# Reading the interface of a minibinder

The target is 3-deoxy-manno-octulosonate cytidylyltransferase from Pseudomonadota.

Target sequence: MVVNVQGDEPLIAPELIDRTAEVLVENNVQMATAAHELHDFDELMNPNAVKVVLDKNRNAIYFSRAPIPYPRDAMRAGKREMPFETAVLRHIGIYAYRVGFLQRYTEMSVSSLETIESLEQLRVLWHGYSIAVETAKEAPAAGVDTQEDLDRVRAVFQTV

Starting binder sequence: GIVEKIKRILKELVKKYGNDARKILLELDKEAEKLGYEVIAVNSPYFYPHKREDFLEEGGNRYYVEDLKTKTIVLYLYN

Computed backbone of the complex, before any changes:
Amino acid sequence: MVVNVQGDEPLIAPELIDRTAEVLVENNVQMATAAHELHDFDELMNPNAVKVVLDKNRNAIYFSRAPIPYPRDAMRAGKREMPFETAVLRHIGIYAYRVGFLQRYTEMSVSSLETIESLEQLRVLWHGYSIAVETAKEAPAAGVDTQEDLDRVRAVFQTV
Amino acid sequence: GIVEKIKRILKELVKKYGNDARKILLELDKEAEKLGYEVIAVNSPYFYPHKREDFLEEGGNRYYVEDLKTKTIVLYLYN
Repeated sequence: MVVNVQGDEPLIAPELIDRTAEVLVENNVQMATAAHELHDFDELMNPNAVKVVLDKNRNAIYFSRAPIPYPRDAMRAGKREMPFETAVLRHIGIYAYRVGFLQRYTEMSVSSLETIESLEQLRVLWHGYSIAVETAKEAPAAGVDTQEDLDRVRAVFQTV
Repeated sequence: GIVEKIKRILKELVKKYGNDARKILLELDKEAEKLGYEVIAVNSPYFYPHKREDFLEEGGNRYYVEDLKTKTIVLYLYN
């Protein structure tokens, strides 16, 4: 469900879904997903929130339950401060993929990285394929921030 | 146009294969290729009907077809 907010607040979820398909084409990759900016230090440290870091072309470098990127200087100083040099991103379980990729995906062996993190999308990265990521400034409305929603979308990919 | 053609093909595939989404997607991709189109699928729990009211509902799944205008069809699916 997309929450229709009053006044000037944007409706994020439908546009983010459309943009996820578009970034796949723009980056000429087999798979794309989405993320939103994360501003809360407790969420950065929360292992139930999946973080993603991107290269300059908006392709995922890594997904992790760990706090990435790690704010080393703030942590050494005992400060609970978010990085300000770049946005920290929380993964959103929306996936776009070229249908022709499904056959190759079923032939991919399970990776140790995805098993350790319990993150199936790491299989794609481990096999050398890029995943493009569309970002949003804020979390989409209700139903996107829950781990149960992320797990549901992720499991659908296995049943395709 | 192309969207109507893809919708017709999809409806026949859903009738033939029921809720076998993988088979339906793979067969749709083959048929789209004959028309010069590639298919991208989008899986999302957040894609609700009030924005895409002309979706096709078959076999317990809801499908929405969109033409990206770059010889690419996007198929949004959720249930």

Every structure and binding outcome here comes from computation, not experiment.

## The first strand and its neighbors

Problem: The first candidate changes binder isoleucine 40 to arginine and asparagine 43 to phenylalanine. Is it predicted to bind less or more avidly than the starting design, our initial baseline?

Solution: Far less avidly. Arg40 still touches target Leu24 and reaches Val25, but brings a positive charge near target Arg98. Phe43 keeps the backbone hydrogen bond to target Tyr95 while losing the hydrogen bond to Tyr97 and the contact with Val156. Either replacement could be responsible, and neither is kept.

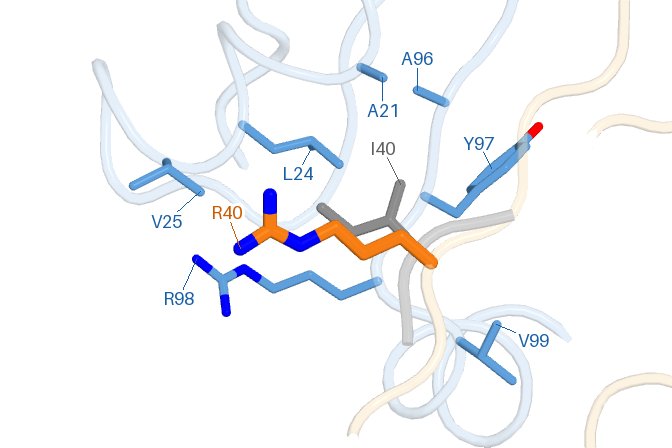
Isoleucine 40 to arginine near target Leu24, Val25 and Arg98, with the old side chain gray, the new one orange and target residues blue. Dashes in these pictures mark polar contacts in a single prediction; the text follows the consensus of the predictions, so the two can differ.

Problem: Is binder asparagine 43 to threonine, on its own, a predicted gain, loss or wash?

Solution: A wash, so the baseline stands. Thr43 preserves the backbone bond to target Tyr95 and rests against Tyr97 and Val156. The hydrogen bond to target Tyr97 disappears, which suggests that it is dispensable.

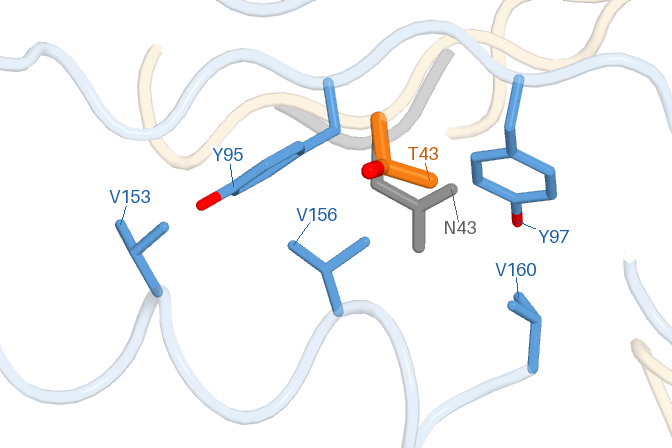
Asparagine 43 to threonine, beside target Tyr95, Tyr97 and Val156.

Problem: Would binder valine 42 to tryptophan with tyrosine 46 to methionine be expected to mature affinity?

Solution: No, predicted affinity erodes sharply. Val42 sits against target Ala96, whereas Trp42 also spreads across Ile17, Thr20, Ile94 and Tyr95. In the following loop, Met46 trades the tyrosine's contacts with target Ile92, Ile94, Gly143 and Val144, including a hydrogen bond, for Leu150. The binder shifts, perhaps to accommodate the tryptophan, though the two effects cannot be separated. Both replacements are dropped.

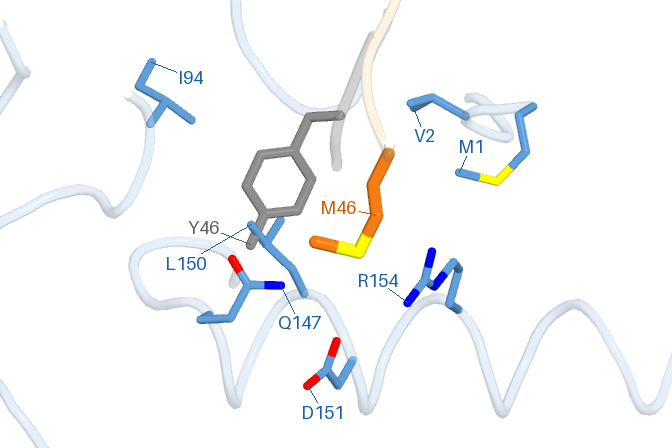
Tyrosine 46 to methionine, with target Ile94, Gln147 and Leu150.

Problem: With binder leucine 77 to isoleucine, in the fourth strand, is the candidate predicted to bind less or more avidly than the baseline?

Solution: More avidly. Leu77 has no lasting contact with the target, and Ile77 only grazes target Tyr97, which hardly explains the gain. Side chains branched at the beta carbon favor strands, so isoleucine may steady the binder's sheet. Ile77 joins the baseline.

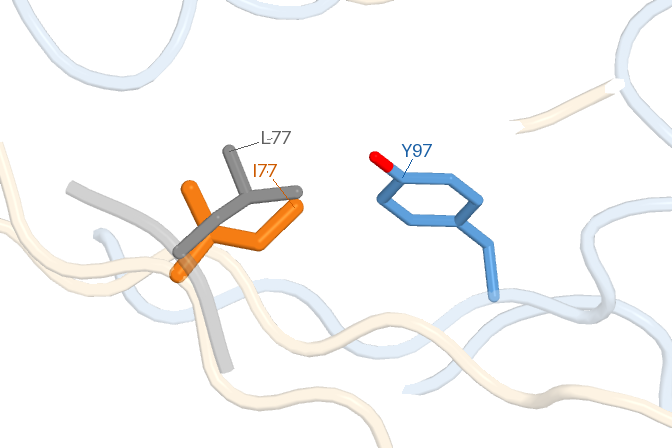
Leucine 77 to isoleucine, near target Tyr97.

Problem: Consider binder asparagine 43 to glycine with serine 44 to phenylalanine: predicted gain, loss or wash?

Solution: A large loss, and neither is kept. Gly43 retains the backbone bond to target Tyr95 but has no side chain to offer Tyr97 or Val156. Phe44 touches target Ile17 as well as Ile94, yet the binder moves and its Tyr46 leaves target Ile94 and Val144. Glycine's flexibility and phenylalanine's bulk are both plausible causes.

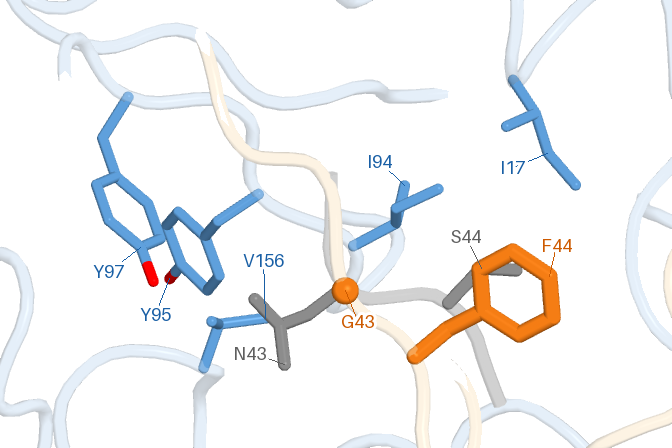
Asparagine 43 to glycine and serine 44 to phenylalanine, with target Ile17, Ile94, Tyr95, Tyr97 and Val156.

## Side chains across the sheet

Problem: Would binder glutamate 66 to asparagine, in the third strand, count as an affinity-maturing replacement in the predictions?

Solution: No, it erodes predicted affinity. Glu66 lies near target Asp18, another negative charge. Asn66 removes that apparent repulsion and makes no lasting contact, while binder Pro45 gains one with target Asp149. These contacts do not explain the decline. Glu66 stays.

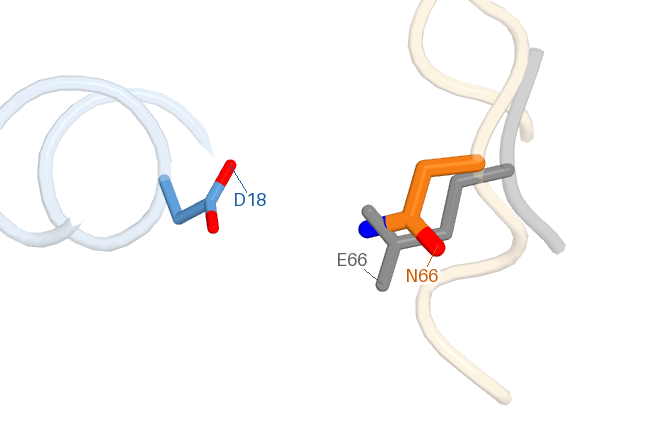
Glutamate 66 to asparagine, near target Asp18.

Problem: Can you tell whether binder alanine 41 to glutamine makes modelled binding less or more avid?

Solution: Less avid, so Ala41 stays. Both residues pair with the backbone of target Tyr97, but only alanine also nestles against that residue. In the binder's second helix, Arg22 loses target Thr106 and Leu26 loses target Leu102. A methyl group probably fits where a longer, polar side chain disturbs the neighboring helix.

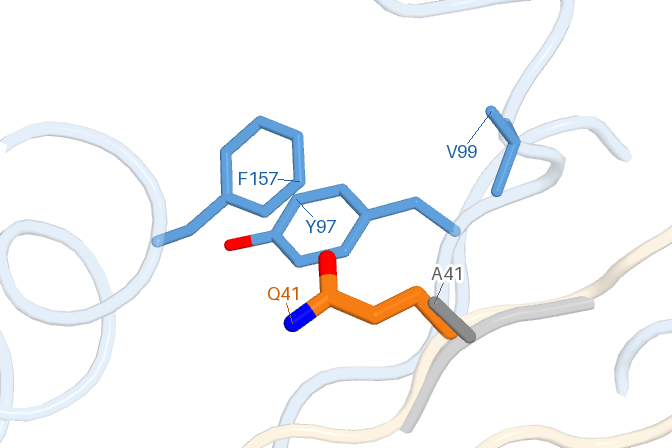
Alanine 41 to glutamine, among target Tyr97, Val99 and Phe157.

## The second helix

Problem: A quick check on binder leucine 25 to valine with tyrosine 78 to valine: predicted gain, loss or wash?

Solution: A loss. Leu25 reaches target Tyr97, Val99 and Leu102, while the shorter Val25 reaches only Val99. In the fourth strand, Val78 gives up the tyrosine's faint contact with target Ile17. This candidate cannot show which replacement matters, and both are dropped.

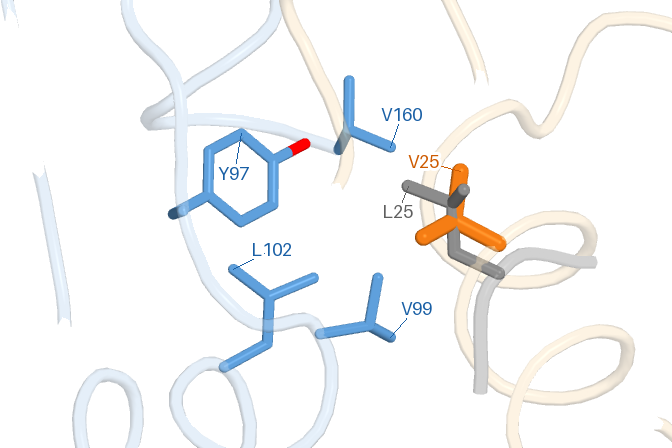
Leucine 25 to valine, facing target Tyr97, Val99 and Leu102.

Problem: Would binder leucine 25 to alanine alone be expected to mature affinity?

Solution: No, predicted affinity stays about flat, and Leu25 remains. Like valine, Ala25 touches only target Val99. Binder Arg22 loses target Thr106 and Val160, while binder Tyr48 gains target Ala13. Since shortening position 25 is tolerated, the previous loss may stem from valine's branching, which suits helices poorly, or from replacing Tyr78.

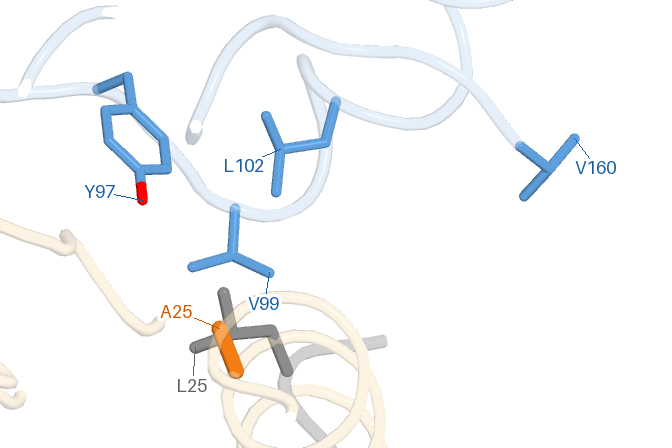
Leucine 25 to alanine, facing target Tyr97, Val99 and Leu102.

Problem: Is a candidate with binder aspartate 29 to leucine predicted to bind less or more avidly than the baseline?

Solution: More avidly. Both side chains lie against target Val99, so the partner stays the same while the chemistry changes. Aspartate pays a price for shedding water beside a nonpolar group, and leucine is likely the better match for that surface. Leu29 joins Ile77 in the baseline.

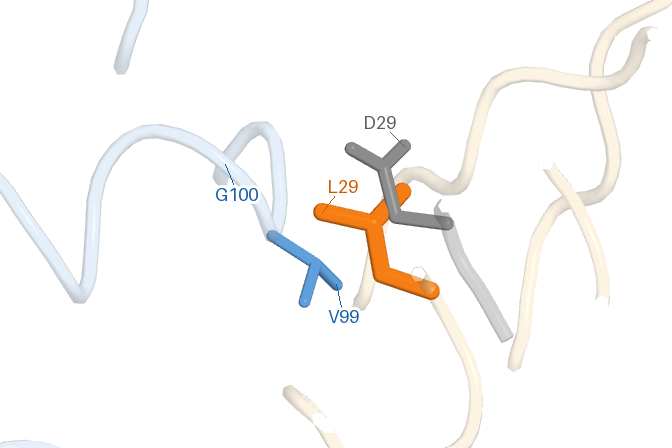
Aspartate 29 to leucine, beside target Val99 and Gly100.

Problem: What is the prediction for binder leucine 26 to isoleucine: gain, loss or wash?

Solution: A wash. Leu26 rests against target Gln103, whereas Ile26 only brushes Gln103 and Val99, and binder Arg22 loses target Val160. These contacts seem to contribute little. The baseline keeps Leu26.

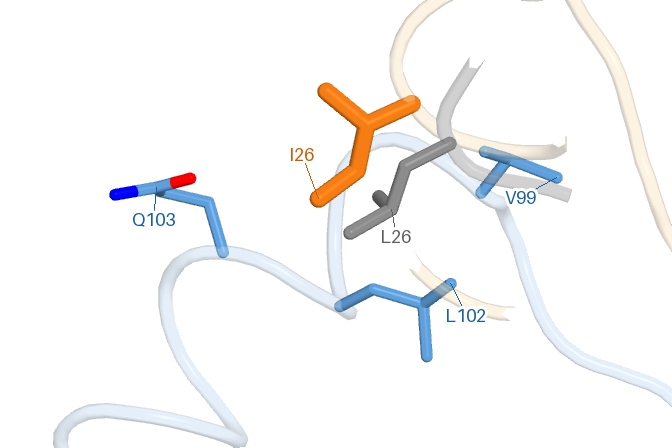
Leucine 26 to isoleucine, near target Val99, Leu102 and Gln103.

## The first strand and its flanks

Problem: Would binder serine 44 to phenylalanine, by itself, mature predicted affinity?

Solution: No, it erodes predicted affinity severely. In this baseline Ser44 touches target Ile17 and Ile94, but Phe44 keeps only Ile17. The binder repositions, and its Tyr46 loses target Ile92, Ile94 and Pro140. The site appears too tight for a ring despite its hydrophobic neighbors, which could also account for the earlier loss alongside Gly43. Ser44 stays.

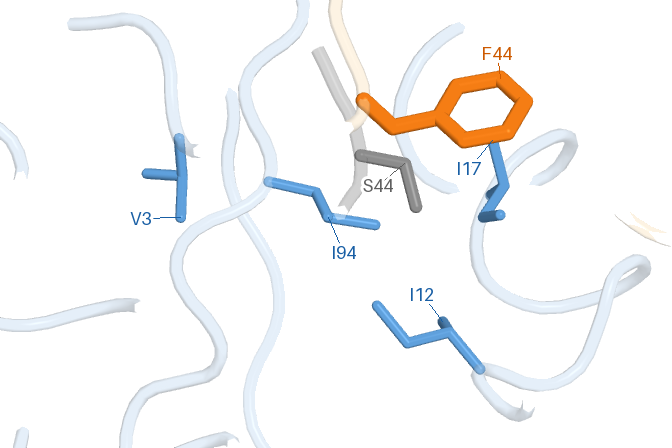
Serine 44 to phenylalanine, with target Ile12, Ile17 and Ile94.

Problem: Do binder alanine 41 to phenylalanine and tyrosine 48 to leucine together make computed binding less or more avid?

Solution: Far less avid. Phe41 keeps the backbone bond to target Tyr97 and reaches Val160, while position 48 trades target Pro14 for Ile17. The binder settles differently, and despite some new contacts, its Leu25 and Asn43 no longer lean on target Tyr97. Crowding at position 41 would agree with the glutamine result, though Leu48 may contribute. Neither is kept.

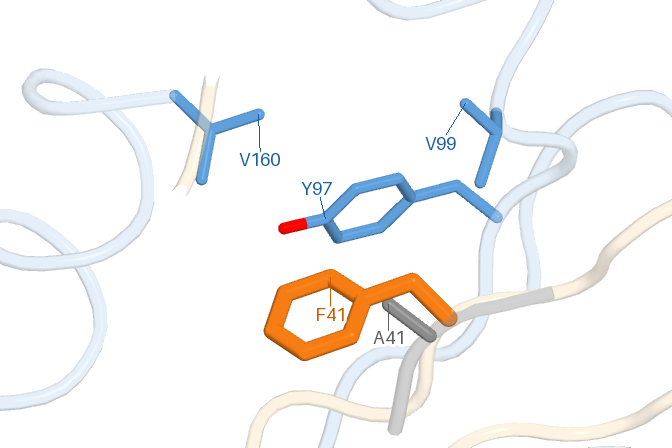
Alanine 41 to phenylalanine, among target Tyr97, Val99 and Val160.

Problem: Take binder arginine 22 to methionine with tyrosine 46 to isoleucine: predicted gain, loss or wash?

Solution: A wash, leaving the baseline unchanged. In the helix, Met22 keeps target Thr106 and Val160 and adds Leu102. In the loop, Ile46 keeps target Pro140 and adds Ala13, but loses Ile12, Ile92, Ile94 and Val144. Either the effects offset each other, or Tyr46 matters less than its broad contacts suggest.

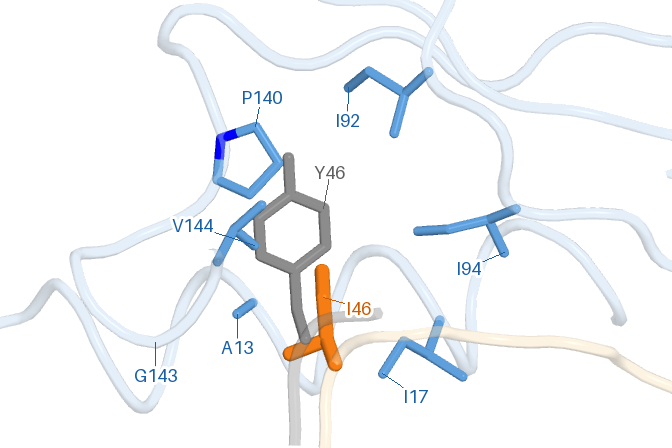
Tyrosine 46 to isoleucine, with target Ala13, Ile92, Ile94, Pro140 and Val144.

## The loop and the second strand

Problem: Would binder lysine 51 to tyrosine with glutamate 53 to proline be expected to mature affinity?

Solution: Yes, predicted affinity improves. Lys51 has no lasting contact in this baseline, whereas Tyr51 lies across target Pro14, Glu15 and Asp18 and hydrogen bonds to Asp18. Binder Arg52 also regains the salt bridge to target Asp18 seen in the starting design. Position 53 makes no lasting contact either way, but proline may stiffen the loop, so the credit cannot go to tyrosine alone. Both enter the baseline.

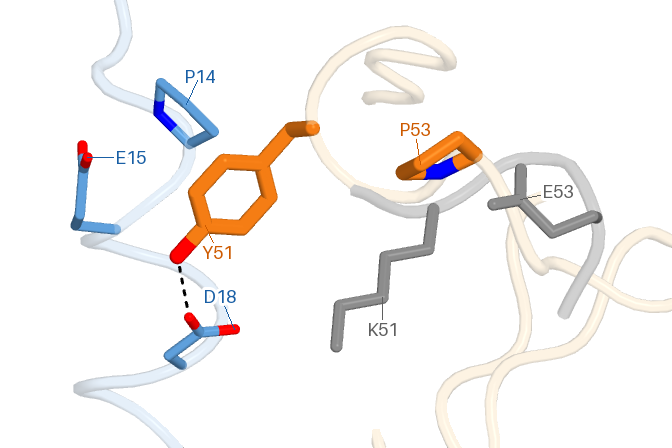
Lysine 51 to tyrosine and glutamate 53 to proline near target Pro14, Glu15 and Asp18, with the old binder laid onto the new pose.

Problem: With binder proline 45 to tryptophan, is the candidate predicted to bind less or more avidly?

Solution: Less avidly. Pro45 only skims target Gly93 and Leu150, while Trp45 reaches target Val2 and Val3. The new contacts may not repay the cost of fitting a large ring or of losing proline's restraint on the loop. Pro45 stays.

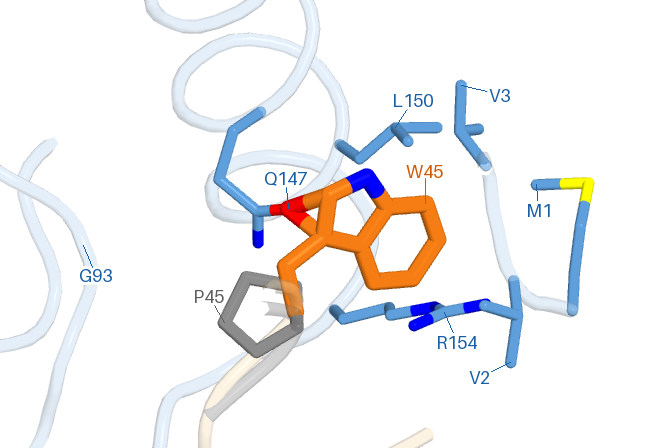
Proline 45 to tryptophan, with target Val2, Val3, Gly93 and Leu150.

Problem: A quick check on binder arginine 52 to isoleucine: predicted gain, loss or wash?

Solution: A large loss, so Arg52 stays. Isoleucine cannot form the salt bridge to target Asp18 and finds no other partner. Binder Tyr51 no longer lies against that aspartate, and binder Glu66 now sits close to it. Arginine probably both anchors the loop and offsets the nearby negative charges.

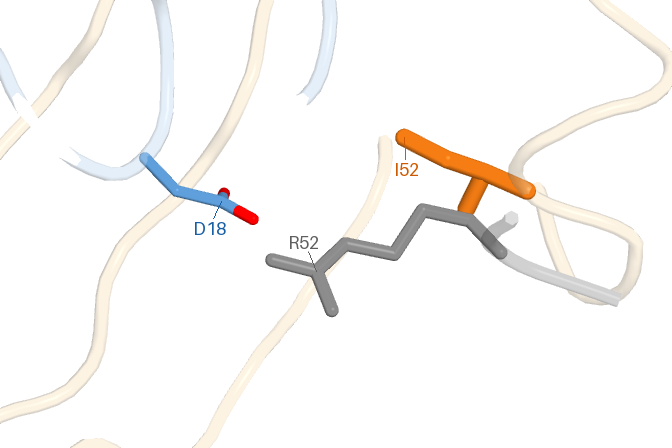
Arginine 52 to isoleucine, beside target Asp18.

Problem: Would binder glutamate 57 to arginine, in the second strand, mature predicted affinity?

Solution: No, predicted affinity stays about level. Neither side chain holds a contact with the target, which is probably why reversing the charge matters so little. The baseline keeps Glu57.

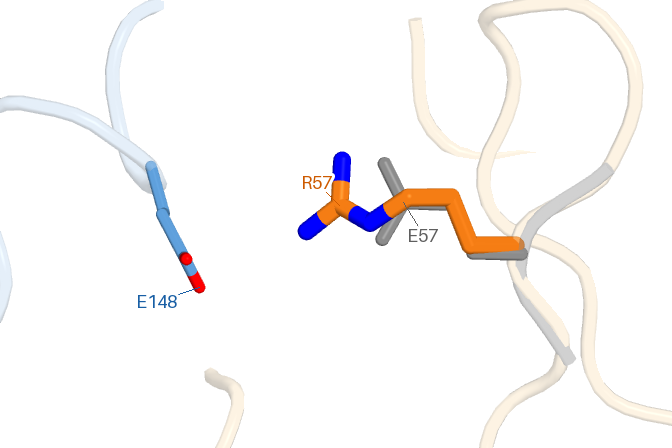
Glutamate 57 to arginine, shown with target Glu148 and the old binder laid onto the new pose.

## The whole interface

The best design carries leucine 77 to isoleucine, aspartate 29 to leucine, lysine 51 to tyrosine and glutamate 53 to proline. It is predicted to bind far better than the starting design, with a confidently modelled interface.

Final binder sequence: GIVEKIKRILKELVKKYGNDARKILLELLKEAEKLGYEVIAVNSPYFYPHYRPDFLEEGGNRYYVEDLKTKTIVLYIYN

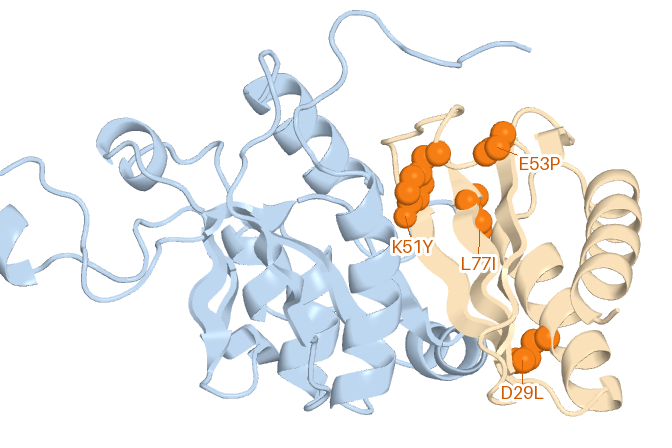
The final complex, with the target pale blue, the binder pale orange and side chains that differ from the start as orange spheres.

The predictions favor a binder strand whose Val39, Ala41 and Asn43 pair through the backbone with target Val99, Tyr97 and Tyr95, with binder Glu38 forming a salt bridge to target Arg98. Binder positions 41 and 44 do best small, and 43 accepts asparagine or threonine. Isoleucine is preferred to leucine at 77, possibly as support for the sheet.

On one flank, the predictions favor hydrophobic leucine at binder position 29 against target Val99, while positions 25 and 26 tolerate some change. On the other, they favor a positive Arg52 at target Asp18, along with binder Tyr51 and Pro53 as a pair, the tyrosine offering both a ring and a hydrogen bond.

They disfavor bulk at binder positions 41 and 44, tryptophan at 45, asparagine at 66 and removal of the charge at 52. Arginine at 40 and tryptophan at 42 are also suspect, though each appears only alongside another replacement. On this target, matching the space and chemistry of a site is a better guide to predicted binding than adding contacts.